Interviewer: The target is an FHA domain-containing protein from Eubacteriales, and the binder is a small helical protein.

Target sequence: MLRKMRKWKMNRKQVKNEGEYTPWIHLKDVHDKTRVYEYKLEGCMVVGRDPHLCDVAIVEEPTVSGRQCRLYTEENEVYLMDLDGTNPTYHNNVKVVEDVTLRSGDVISFGEMDFYVEIK

Starting binder sequence: NPPPGRLPENMTPEQREAYAERFRNFAPMVLEEAAKLVGPGVDQAAADEAVRRKRAKLASIRRNFPDHPLLRAYVDSLEEQLRLIAEARQ

A model of the two together, with the target as the first chain:
């Protein structure tokens, strides 16, 4: 049962649709310009502290949830979803309750982390 | 400087308070985790990098929120913790 759930999560990285929008996502630490995370968004990406559960793992940051948030594409847009962790995800300092559109120049925040978002 | 927008430098007073309140719940955890940067079995290169990142963050917060009482207390507490860490590593 747990093995099927993990296989399902791995399969999200394999989902590609013809004509699907697959931008690169850059998360640039507002407070430390040497900390940048880059990922090609092919359907979905999970962001959090736990490298076994996330596509982008912000390790050694205790205020970040194991699975913090999810970015995904739909209708040629990028969306941000909070994964109901122990801390909320914020989009431009507003708590994410319903999924929101994410654009270049936005800031996403969770725990004590603040990231500029660049979508290319 | 960061681009204009909803970053700390361009926040409304209400947004600045919401930003600061976020840290109130995390301050004890951050201080506790910082204490783990010393002791037997600690990877010194990783600890040095963690200290550098914490100092960069504190400098950024101090620049953007110089007079905010909650954030000032957070910065002062973590700077004291980092000072104690430097002493313990000698």
């Amino acid at each position: 049962m747990l093995r099927k759930m993990r296989k399902w999560k791995m399969n999200r990285k394999q989902v590609k649709n013809e004509g699907e929008y697959t931008p690169w996502i850059h998360l640039k630490d507002v407070h430390d310009k040497t900390r940048v995370y880059e990922y090609k968004l092919e359907g979905c990406m999970v962001v959090g502290r736990d490298p076994h559960l996330c596509d982008v793992a912000i390790v050694e940051e205790p205020t970040v949830s194991g699975r913090q948030c999810r970015l995904y594409t739909e209708e040629n847009e990028v969306y941000l979803m909070d994964l109901d962790g122990t801390n909320p995800t914020y989009h431009n300092n507003v708590k994410v309750v319903e999924d929101v559109t994410l654009r270049s120049g936005d800031v996403i925040s969770f725990g004590e982390m603040d990231f500029y978002v660049e979508i290319k | 400087n960061p681009p204009p927008g909803r970053l700390p430098e361009n926040m409304t007073p209400e947004q600045r308070e919401a930003y600061a309140e976020r840290f109130r719940n995390f301050a004890p955890m951050v201080l506790e985790e910082a204490a783990k940067l010393v002791g037997p079995g600690v990877d010194q290169a990783a600890a040095d990098e963690a200290v550098r990142r914490k100092r960069a963050k504190l400098a950024s917060i101090r620049r953007n929120f110089p007079d905010h009482p909650l954030l000032r207390a957070y910065v002062d507490s973590l700077e004291e913790q980092l000072r104690l860490i430097a002493e313990a590593r000698q």

Every structure discussed here, and every verdict on binding, comes from computation; nothing has been measured in a laboratory. The first round changes one residue in the binder's N-terminal loop: arginine 6 to glutamine. What happens?

Designer: Predicted affinity stays about the same, so the starting design remains the best design so far. In the starting model, the binder's Arg6 packs against the target's Asn92, in a loop. Gln6 lets go of that neighbour and makes only slight contact with the target's Val30. The inference is that the Arg6 contact contributes little, since losing it costs almost nothing in the prediction.

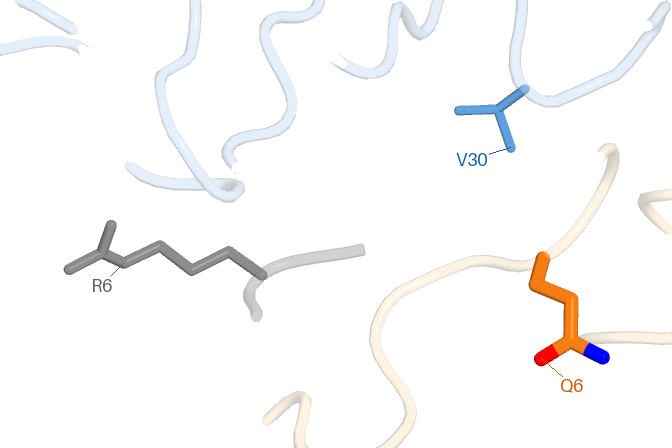
Arginine 6 to glutamine, with the old side chain in gray, the new one in orange and the target's Val30 in blue. The close-ups each come from a single predicted structure, whose polar contacts are dashed; the text goes by what most predictions agree on, which may be fewer bonds.

Interviewer: The second round makes two substitutions in the starting design: arginine 22 to serine on helix 1, and lysine 57 to methionine on helix 3. How do they fare together?

Designer: Predicted binding is far weaker, and neither substitution is kept. Arg22 does several jobs in the starting model: it packs on the target's Tyr90, its side chain hydrogen-bonds to the backbone of Gly111, and it forms a salt bridge with Asp114. Lys57 lies against His31 and Glu112 and hydrogen-bonds to the backbone of Glu112. The model of the variant is too uncertain to show what replaces these contacts. Serine is short and uncharged, so it cannot form the salt bridge, which probably hurts, but the pair doesn't reveal how much each substitution matters.

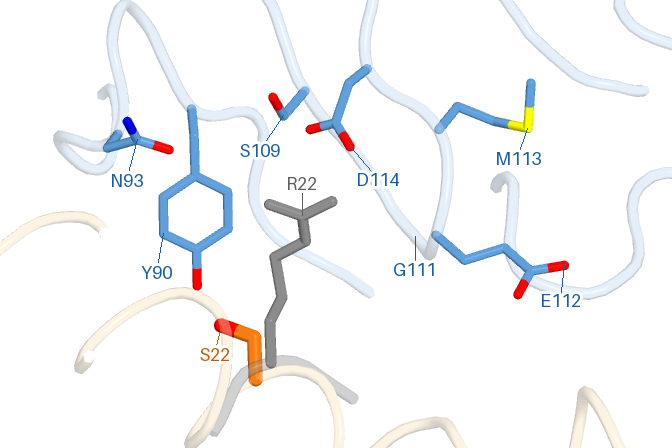
Arginine 22 to serine, shown with the target's Tyr90, Asn93, Ser109, Gly111, Glu112, Met113 and Asp114.

Interviewer: Position 57 comes up again, alone and still in the starting design: lysine 57 to leucine. What does the prediction say?

Designer: The modelled interface improves greatly, and Leu57 is carried forward in the new best design so far. Leu57 still packs on the target's His31 and Glu112, although the hydrogen bond to Glu112's backbone is gone. Nearby, the binder's Lys54 gains a salt bridge with Glu112, while Tyr19 loses its hydrogen bond to His31. A likely reason is that this spot is mainly a packing site, where a nonpolar side chain is more at home than a charged one.

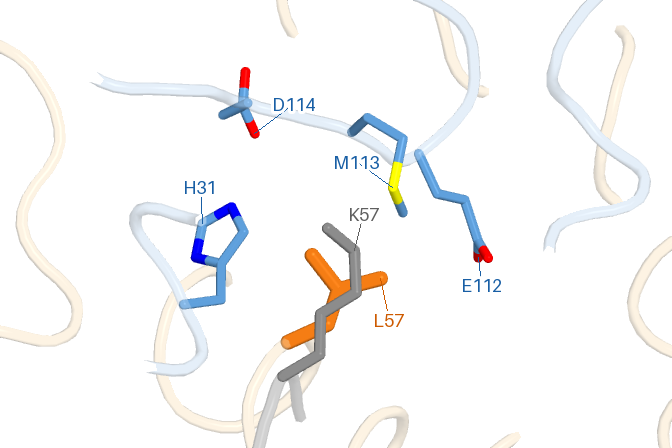
Lysine 57 to leucine, shown with the target's His31, Glu112, Met113 and Asp114.

Interviewer: Working from the design with Leu57, the next round combines leucine 7 to glutamate, in the N-terminal loop, with leucine 57 back to lysine. What is the result?

Designer: Predicted affinity falls steeply, so the design with Leu57 stays in place. Leu7 had been packing on the target's His31; Glu7 makes only light contact with Tyr116. Lys57 keeps its place against His31, and regains the hydrogen bond to Glu112's backbone along with a salt bridge to that residue. Elsewhere, Gly5's backbone hydrogen-bonds to Asn93 and Arg6 packs on Asp106, while Pro2 loses Tyr116 and Arg52 loses its hydrogen bond to Thr34. Swapping two nonpolar side chains for charged ones plausibly weakens the packing, but the blame can't be divided between them here.

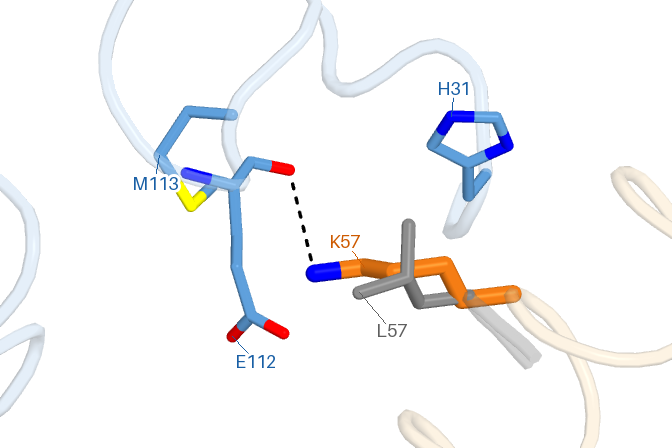
Leucine 57 to lysine, shown with the target's His31, Glu112 and Met113.

Interviewer: Next is a single substitution on helix 3: arginine 53 to tryptophan. Does the large aromatic ring suit that position?

Designer: Not according to the prediction: binding is far weaker, and Arg53 stays. In the best design so far, Arg53 forms salt bridges with the target's Asp32 and Glu60. It also packs on Arg35, despite the two like charges sitting close together. Where Trp53 would settle is unclear from the model. Tryptophan carries no charge, so the likely cost is the loss of both salt bridges.

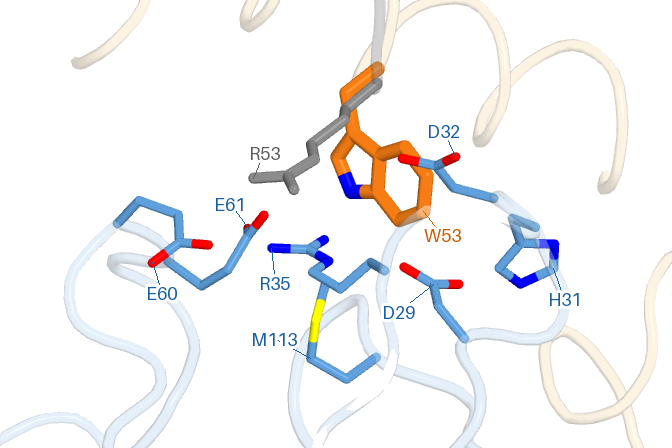
Arginine 53 to tryptophan, shown with the target's Asp29, His31, Asp32, Arg35, Glu60, Glu61 and Met113.

Interviewer: The following round moves to helix 2, with phenylalanine 26 to threonine. How does that compare with the best design so far?

Designer: The modelled interface deteriorates badly, and Phe26 is retained. Phe26 packs on two loop residues of the target, Thr63 and Gly111. Thr26 keeps the contact with Thr63 but no longer reaches Gly111. The binder's Arg22 also loses a hydrogen bond to the backbone of Met113. Threonine is smaller and more polar than phenylalanine, so it probably fills this packing site poorly.

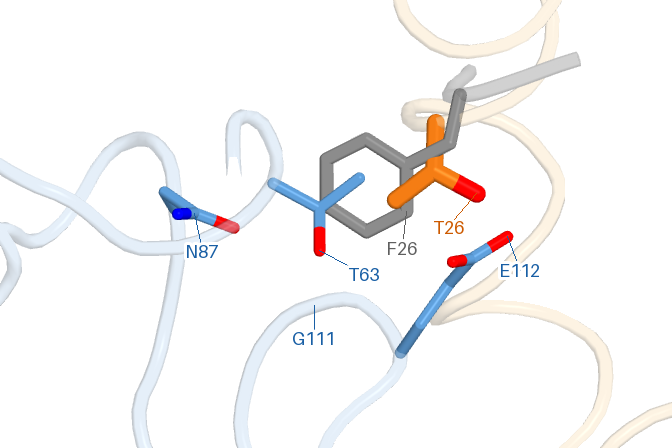
Phenylalanine 26 to threonine, shown with the target's Thr63, Asn87, Gly111 and Glu112.

Interviewer: Two substitutions come together now: glutamate 33 to arginine on helix 2, and alanine 56 to serine on helix 3. What do they do?

Designer: Together they bring a large drop in predicted affinity, and the best design so far is unchanged. Glu33 packs on the target's Pro62, while Ala56 just grazes His31. Neither new side chain can be placed with confidence, so the contacts don't explain the drop. Reversing the charge at 33 is the more drastic change chemically, but no other round tests either substitution alone.

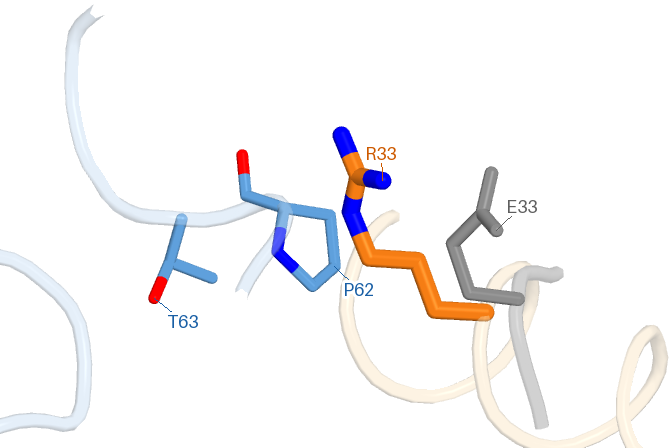
Glutamate 33 to arginine, shown with the target's Pro62 and Thr63.

Interviewer: Back to position 53 on helix 3, this time arginine to tyrosine. Tyrosine has a polar hydroxyl that tryptophan lacks; does that change the picture?

Designer: It doesn't: predicted binding is again far weaker, and Arg53 remains. The contacts at stake are the same, namely the salt bridges to the target's Asp32 and Glu60 and the packing on Arg35. Tyr53 has no dependable position in the model. Like tryptophan, it is aromatic and normally uncharged, which fits the inference that this position needs a positive charge near those two acids.

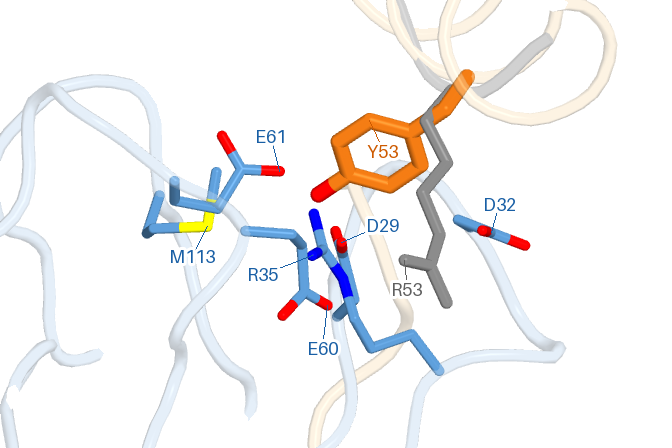
Arginine 53 to tyrosine, shown with the target's Asp29, Asp32, Arg35, Glu60, Glu61 and Met113.

Interviewer: The next round pairs phenylalanine 26 to valine with lysine 54 to arginine. One side chain shrinks and the other keeps its charge. What follows?

Designer: A large fall in predicted affinity follows, and both original residues stay. Phe26 packs on the target's Thr63 and Gly111, and Lys54 holds a salt bridge with Glu112. The variant's model leaves both replacements unresolved. Valine is nonpolar but much smaller than phenylalanine, so underfilling the site is a reasonable suspicion. The contribution of Arg54 can't be separated out.

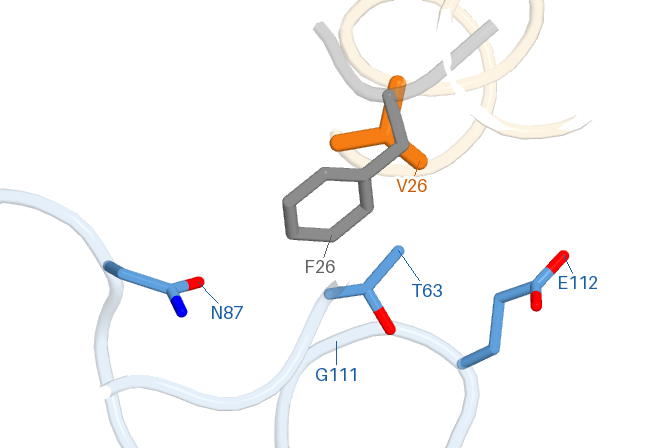
Phenylalanine 26 to valine, shown with the target's Thr63, Asn87, Gly111 and Glu112.

Interviewer: Lysine 54 changes again, now to methionine, together with valine 30 to isoleucine on helix 2. How does this pair score against the best design so far?

Designer: Much worse: predicted binding weakens sharply, and neither substitution is adopted. Both positions face the target's Glu112, with Val30 packing on it and Lys54 forming the salt bridge. No reliable placement emerges for Ile30 or Met54. Methionine has no charge to offer Glu112, which may be part of the problem, though the isoleucine could matter too.

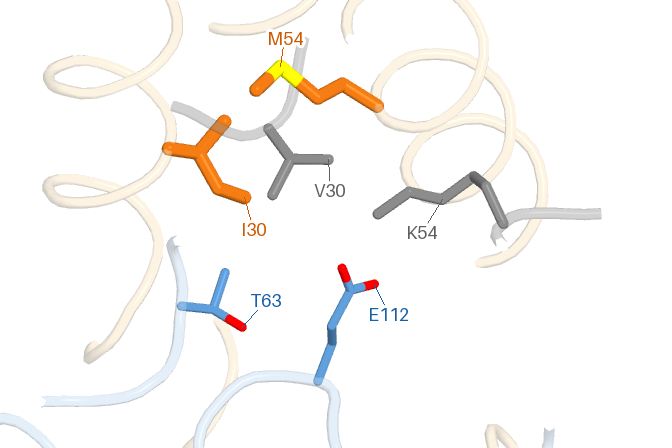
Valine 30 to isoleucine and lysine 54 to methionine, shown with the target's Thr63 and Glu112.

Interviewer: Position 30 stays in play with valine 30 to arginine, joined by asparagine 1 to aspartate at the start of the chain. What does the prediction show?

Designer: The modelled interface is far poorer, so Val30 and Asn1 stay. Asn1 had hydrogen-bonded to the target's Lys28, and Val30 had packed on Glu112; neither replacement makes a lasting contact with the target. Around them, Tyr19 moves onto Asn93 and Phe26 onto Glu112, while Met11 and Gln15 lose Asn93 and Phe23 loses Glu112. Arginine is much larger than valine and may disturb its surroundings, but the round doesn't isolate it.

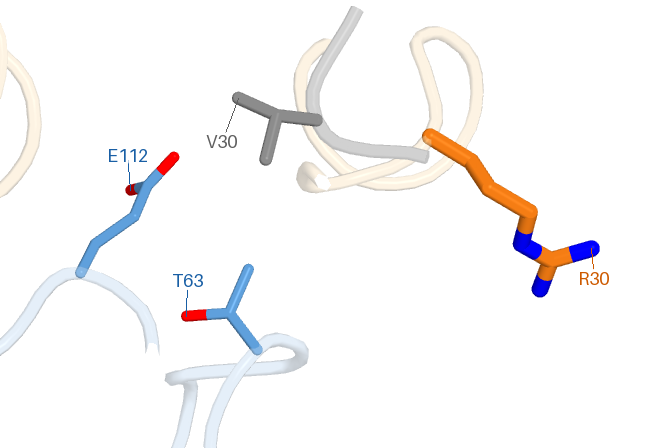
Valine 30 to arginine, shown with the target's Thr63 and Glu112.

Interviewer: A single substitution in the N-terminal loop is next: proline 4 to lysine. Does it help or hurt?

Designer: It hurts, with a large loss of predicted affinity, and Pro4 is kept. Pro4 packs on the target's Lys33. The model gives no trustworthy position for Lys4, but the substitution introduces a second positive charge where one already sits, and repulsion between the two is a plausible cause.

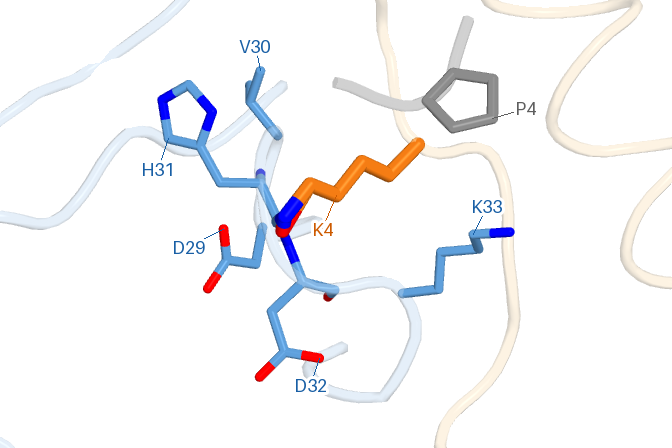
Proline 4 to lysine, shown with the target's Asp29, Val30, His31, Asp32 and Lys33.

Interviewer: Now proline 3 to arginine in the same loop, combined with arginine 52 to asparagine on helix 3. What becomes of the interface?

Designer: Predicted binding is far weaker, and the best design so far stands. Pro3 has only a faint contact with the target's Val30. Arg52 has more to lose: a salt bridge with Asp32 and a hydrogen bond to Thr34. The new side chains have no clear position in the model. Asparagine is uncharged and cannot replace the salt bridge, which probably contributes to the loss, though Arg3 isn't ruled out.

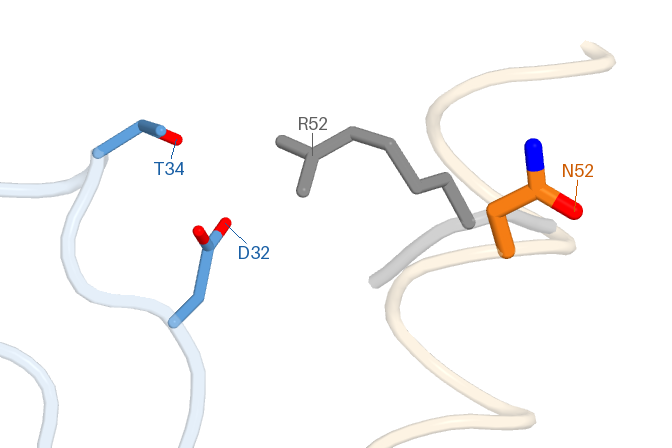
Arginine 52 to asparagine, shown with the target's Asp32 and Thr34.

Interviewer: Two neighbours on helix 2 change together: phenylalanine 26 to leucine and methionine 29 to leucine. How does the pair do?

Designer: Predicted affinity rises, plainly though less dramatically than with Leu57, and both leucines are carried forward. The contacts look the same before and after: residue 26 packs on the target's Thr63 and Gly111, and residue 29 on Pro62 and Thr63. They therefore don't explain the gain, nor do they show which leucine brings it. What can be said is that leucine preserves the nonpolar packing at both positions.

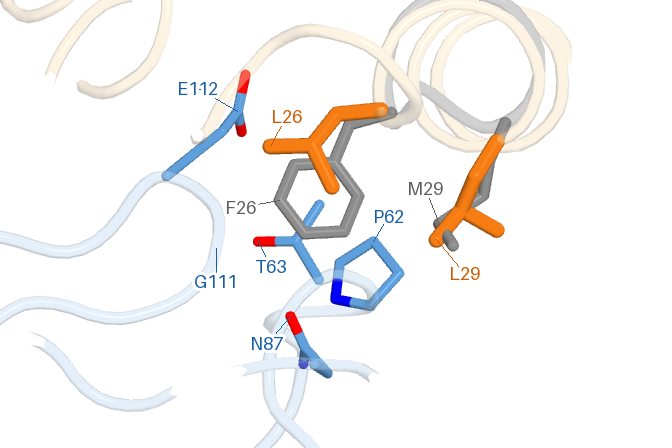
Phenylalanine 26 to leucine and methionine 29 to leucine, shown with the target's Pro62, Thr63, Asn87, Gly111 and Glu112.

Interviewer: Starting from the design with all three leucines, the next pair is tyrosine 19 to histidine on helix 1 and valine 30 to tyrosine on helix 2. Where does that lead?

Designer: To a much weaker predicted interface; the three-leucine design is still the best design so far. Tyr19 hydrogen-bonds to the target's Asp114, and Val30 packs on Glu112. Neither His19 nor Tyr30 settles convincingly in the model. Tyrosine is far bulkier than valine and may crowd position 30, but the change at 19 could be equally responsible.

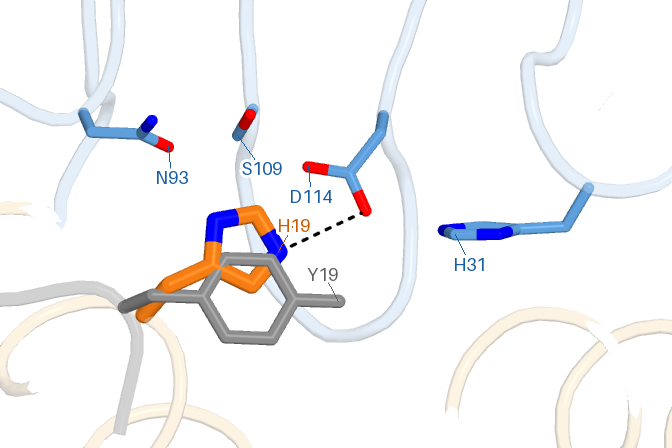
Tyrosine 19 to histidine, shown with the target's His31, Asn93, Ser109 and Asp114.

Interviewer: Leucine 57 to lysine returns, this time by itself and with the helix 2 leucines present. Is the outcome different without a change at position 7?

Designer: No, predicted affinity still falls heavily, and Leu57 stays. Lys57 keeps packing on the target's His31 but loses Glu112. It forms a salt bridge with Glu61 and comes close to the like charge of Arg35, while Pro4 gains packing on Tyr116. With only one substitution, the loss belongs to position 57: the new salt bridge evidently doesn't make up for the nonpolar side chain.

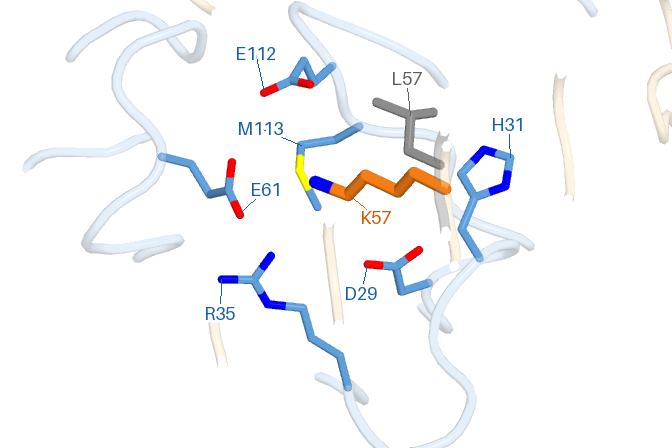
Leucine 57 to lysine on its own, shown with the target's Asp29, His31, Arg35, Glu61, Glu112 and Met113.

Interviewer: The same leucine 57 to lysine is then joined by glutamine 81 to histidine on helix 4. Does the companion alter the result?

Designer: The prediction is again far weaker binding, and neither substitution is kept. Lys57 packs on the target's His31 and Glu112, as Leu57 does. Residue 81 has no lasting contact with the target in either form. Leu26 gains packing on Glu112, while Leu29 loses Pro62. Since lysine at 57 is costly on its own, it probably accounts for much of the drop.

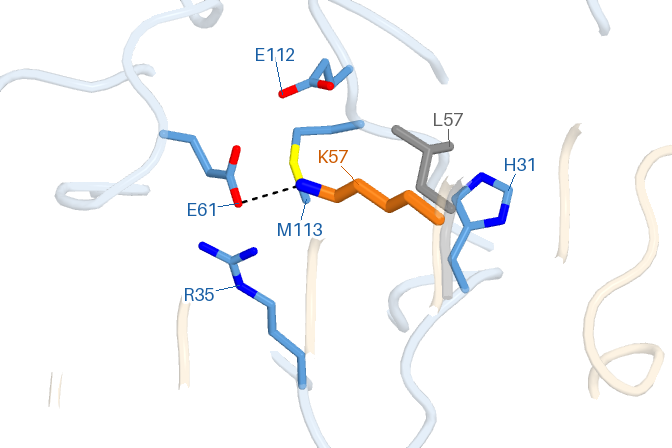
Leucine 57 to lysine, from the pair with glutamine 81 to histidine, shown with the target's His31, Arg35, Glu61, Glu112 and Met113.

Interviewer: Position 57 is also tried with a polar but uncharged residue: leucine 57 to asparagine. What does that do to the best design so far?

Designer: The modelled interface deteriorates severely, and Leu57 is retained. Asn57 still packs on the target's His31 and hydrogen-bonds to the backbone of Glu112, but the packing on Glu112 is gone. Gln15 gains a hydrogen bond to the backbone of Asn92, and Leu29 loses Pro62. Asparagine is smaller and more polar than leucine, so the added hydrogen bonds probably don't repay the lost nonpolar packing.

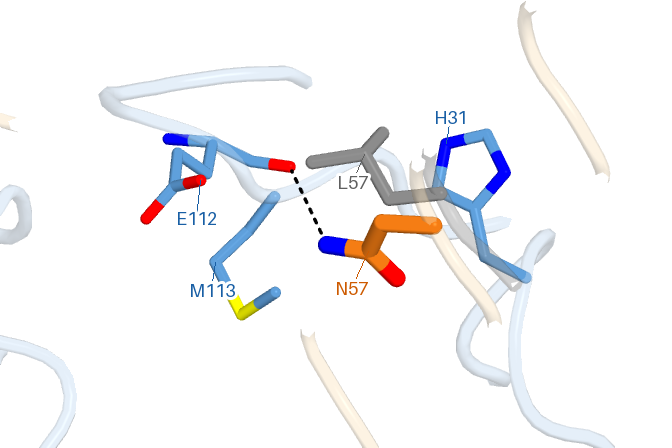
Leucine 57 to asparagine, shown with the target's His31, Glu112 and Met113.

Interviewer: Which design comes out on top overall, and how does it compare with the start?

Designer: The best is the starting design with three substitutions: lysine 57 to leucine, phenylalanine 26 to leucine and methionine 29 to leucine. Its predicted binding is far stronger than that of the starting design.

Final binder sequence: NPPPGRLPENMTPEQREAYAERFRNLAPLVLEEAAKLVGPGVDQAAADEAVRRKRALLASIRRNFPDHPLLRAYVDSLEEQLRLIAEARQ

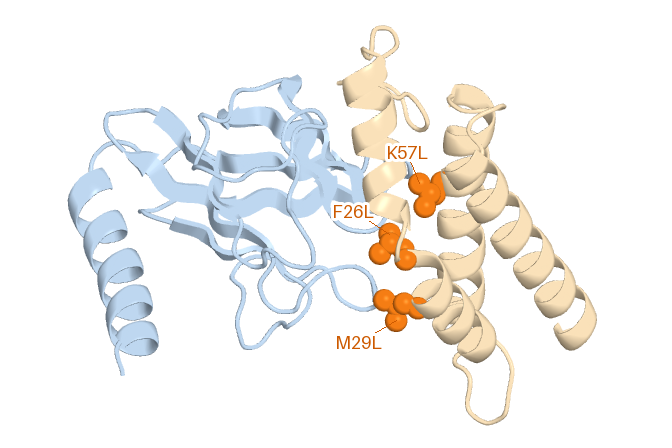
The whole final complex, with the target in pale blue, the binder in pale orange and the side chains that differ from the start as orange spheres.

Interviewer: What, then, does this target want from a binder?

Designer: The predictions favor a nonpolar side chain at position 57, packed against the target's His31 and Glu112. Leucine is the clear choice there; lysine and asparagine both fare badly, even when they gain polar contacts. On helix 2, positions 26 and 29 pack around Thr63, with Gly111 and Pro62 on either side. Leucine at both is favored as a pair, while threonine at 26 is a poor fit and valine is doubtful.

Position 53 calls for arginine, near the acids Asp32 and Glu60, and the aromatic replacements are best avoided. Keeping Arg52 beside Asp32 and Arg22 beside Asp114 also looks wise, as does keeping Lys54 beside Glu112, but those positions are tested only in combination with others. The same caution applies to Leu7, Tyr19, Val30 and Glu33: every change tried there coincides with a large predicted loss, always with a second substitution present.

In the N-terminal loop, the predictions disfavor a lysine at position 4, close to the target's Lys33, whereas position 6 seems tolerant of change. The broad lesson is to match each part of the surface: nonpolar packing at 26, 29 and 57, and positive charge where the target is acidic. A new hydrogen bond or salt bridge is not enough reason to give up good packing.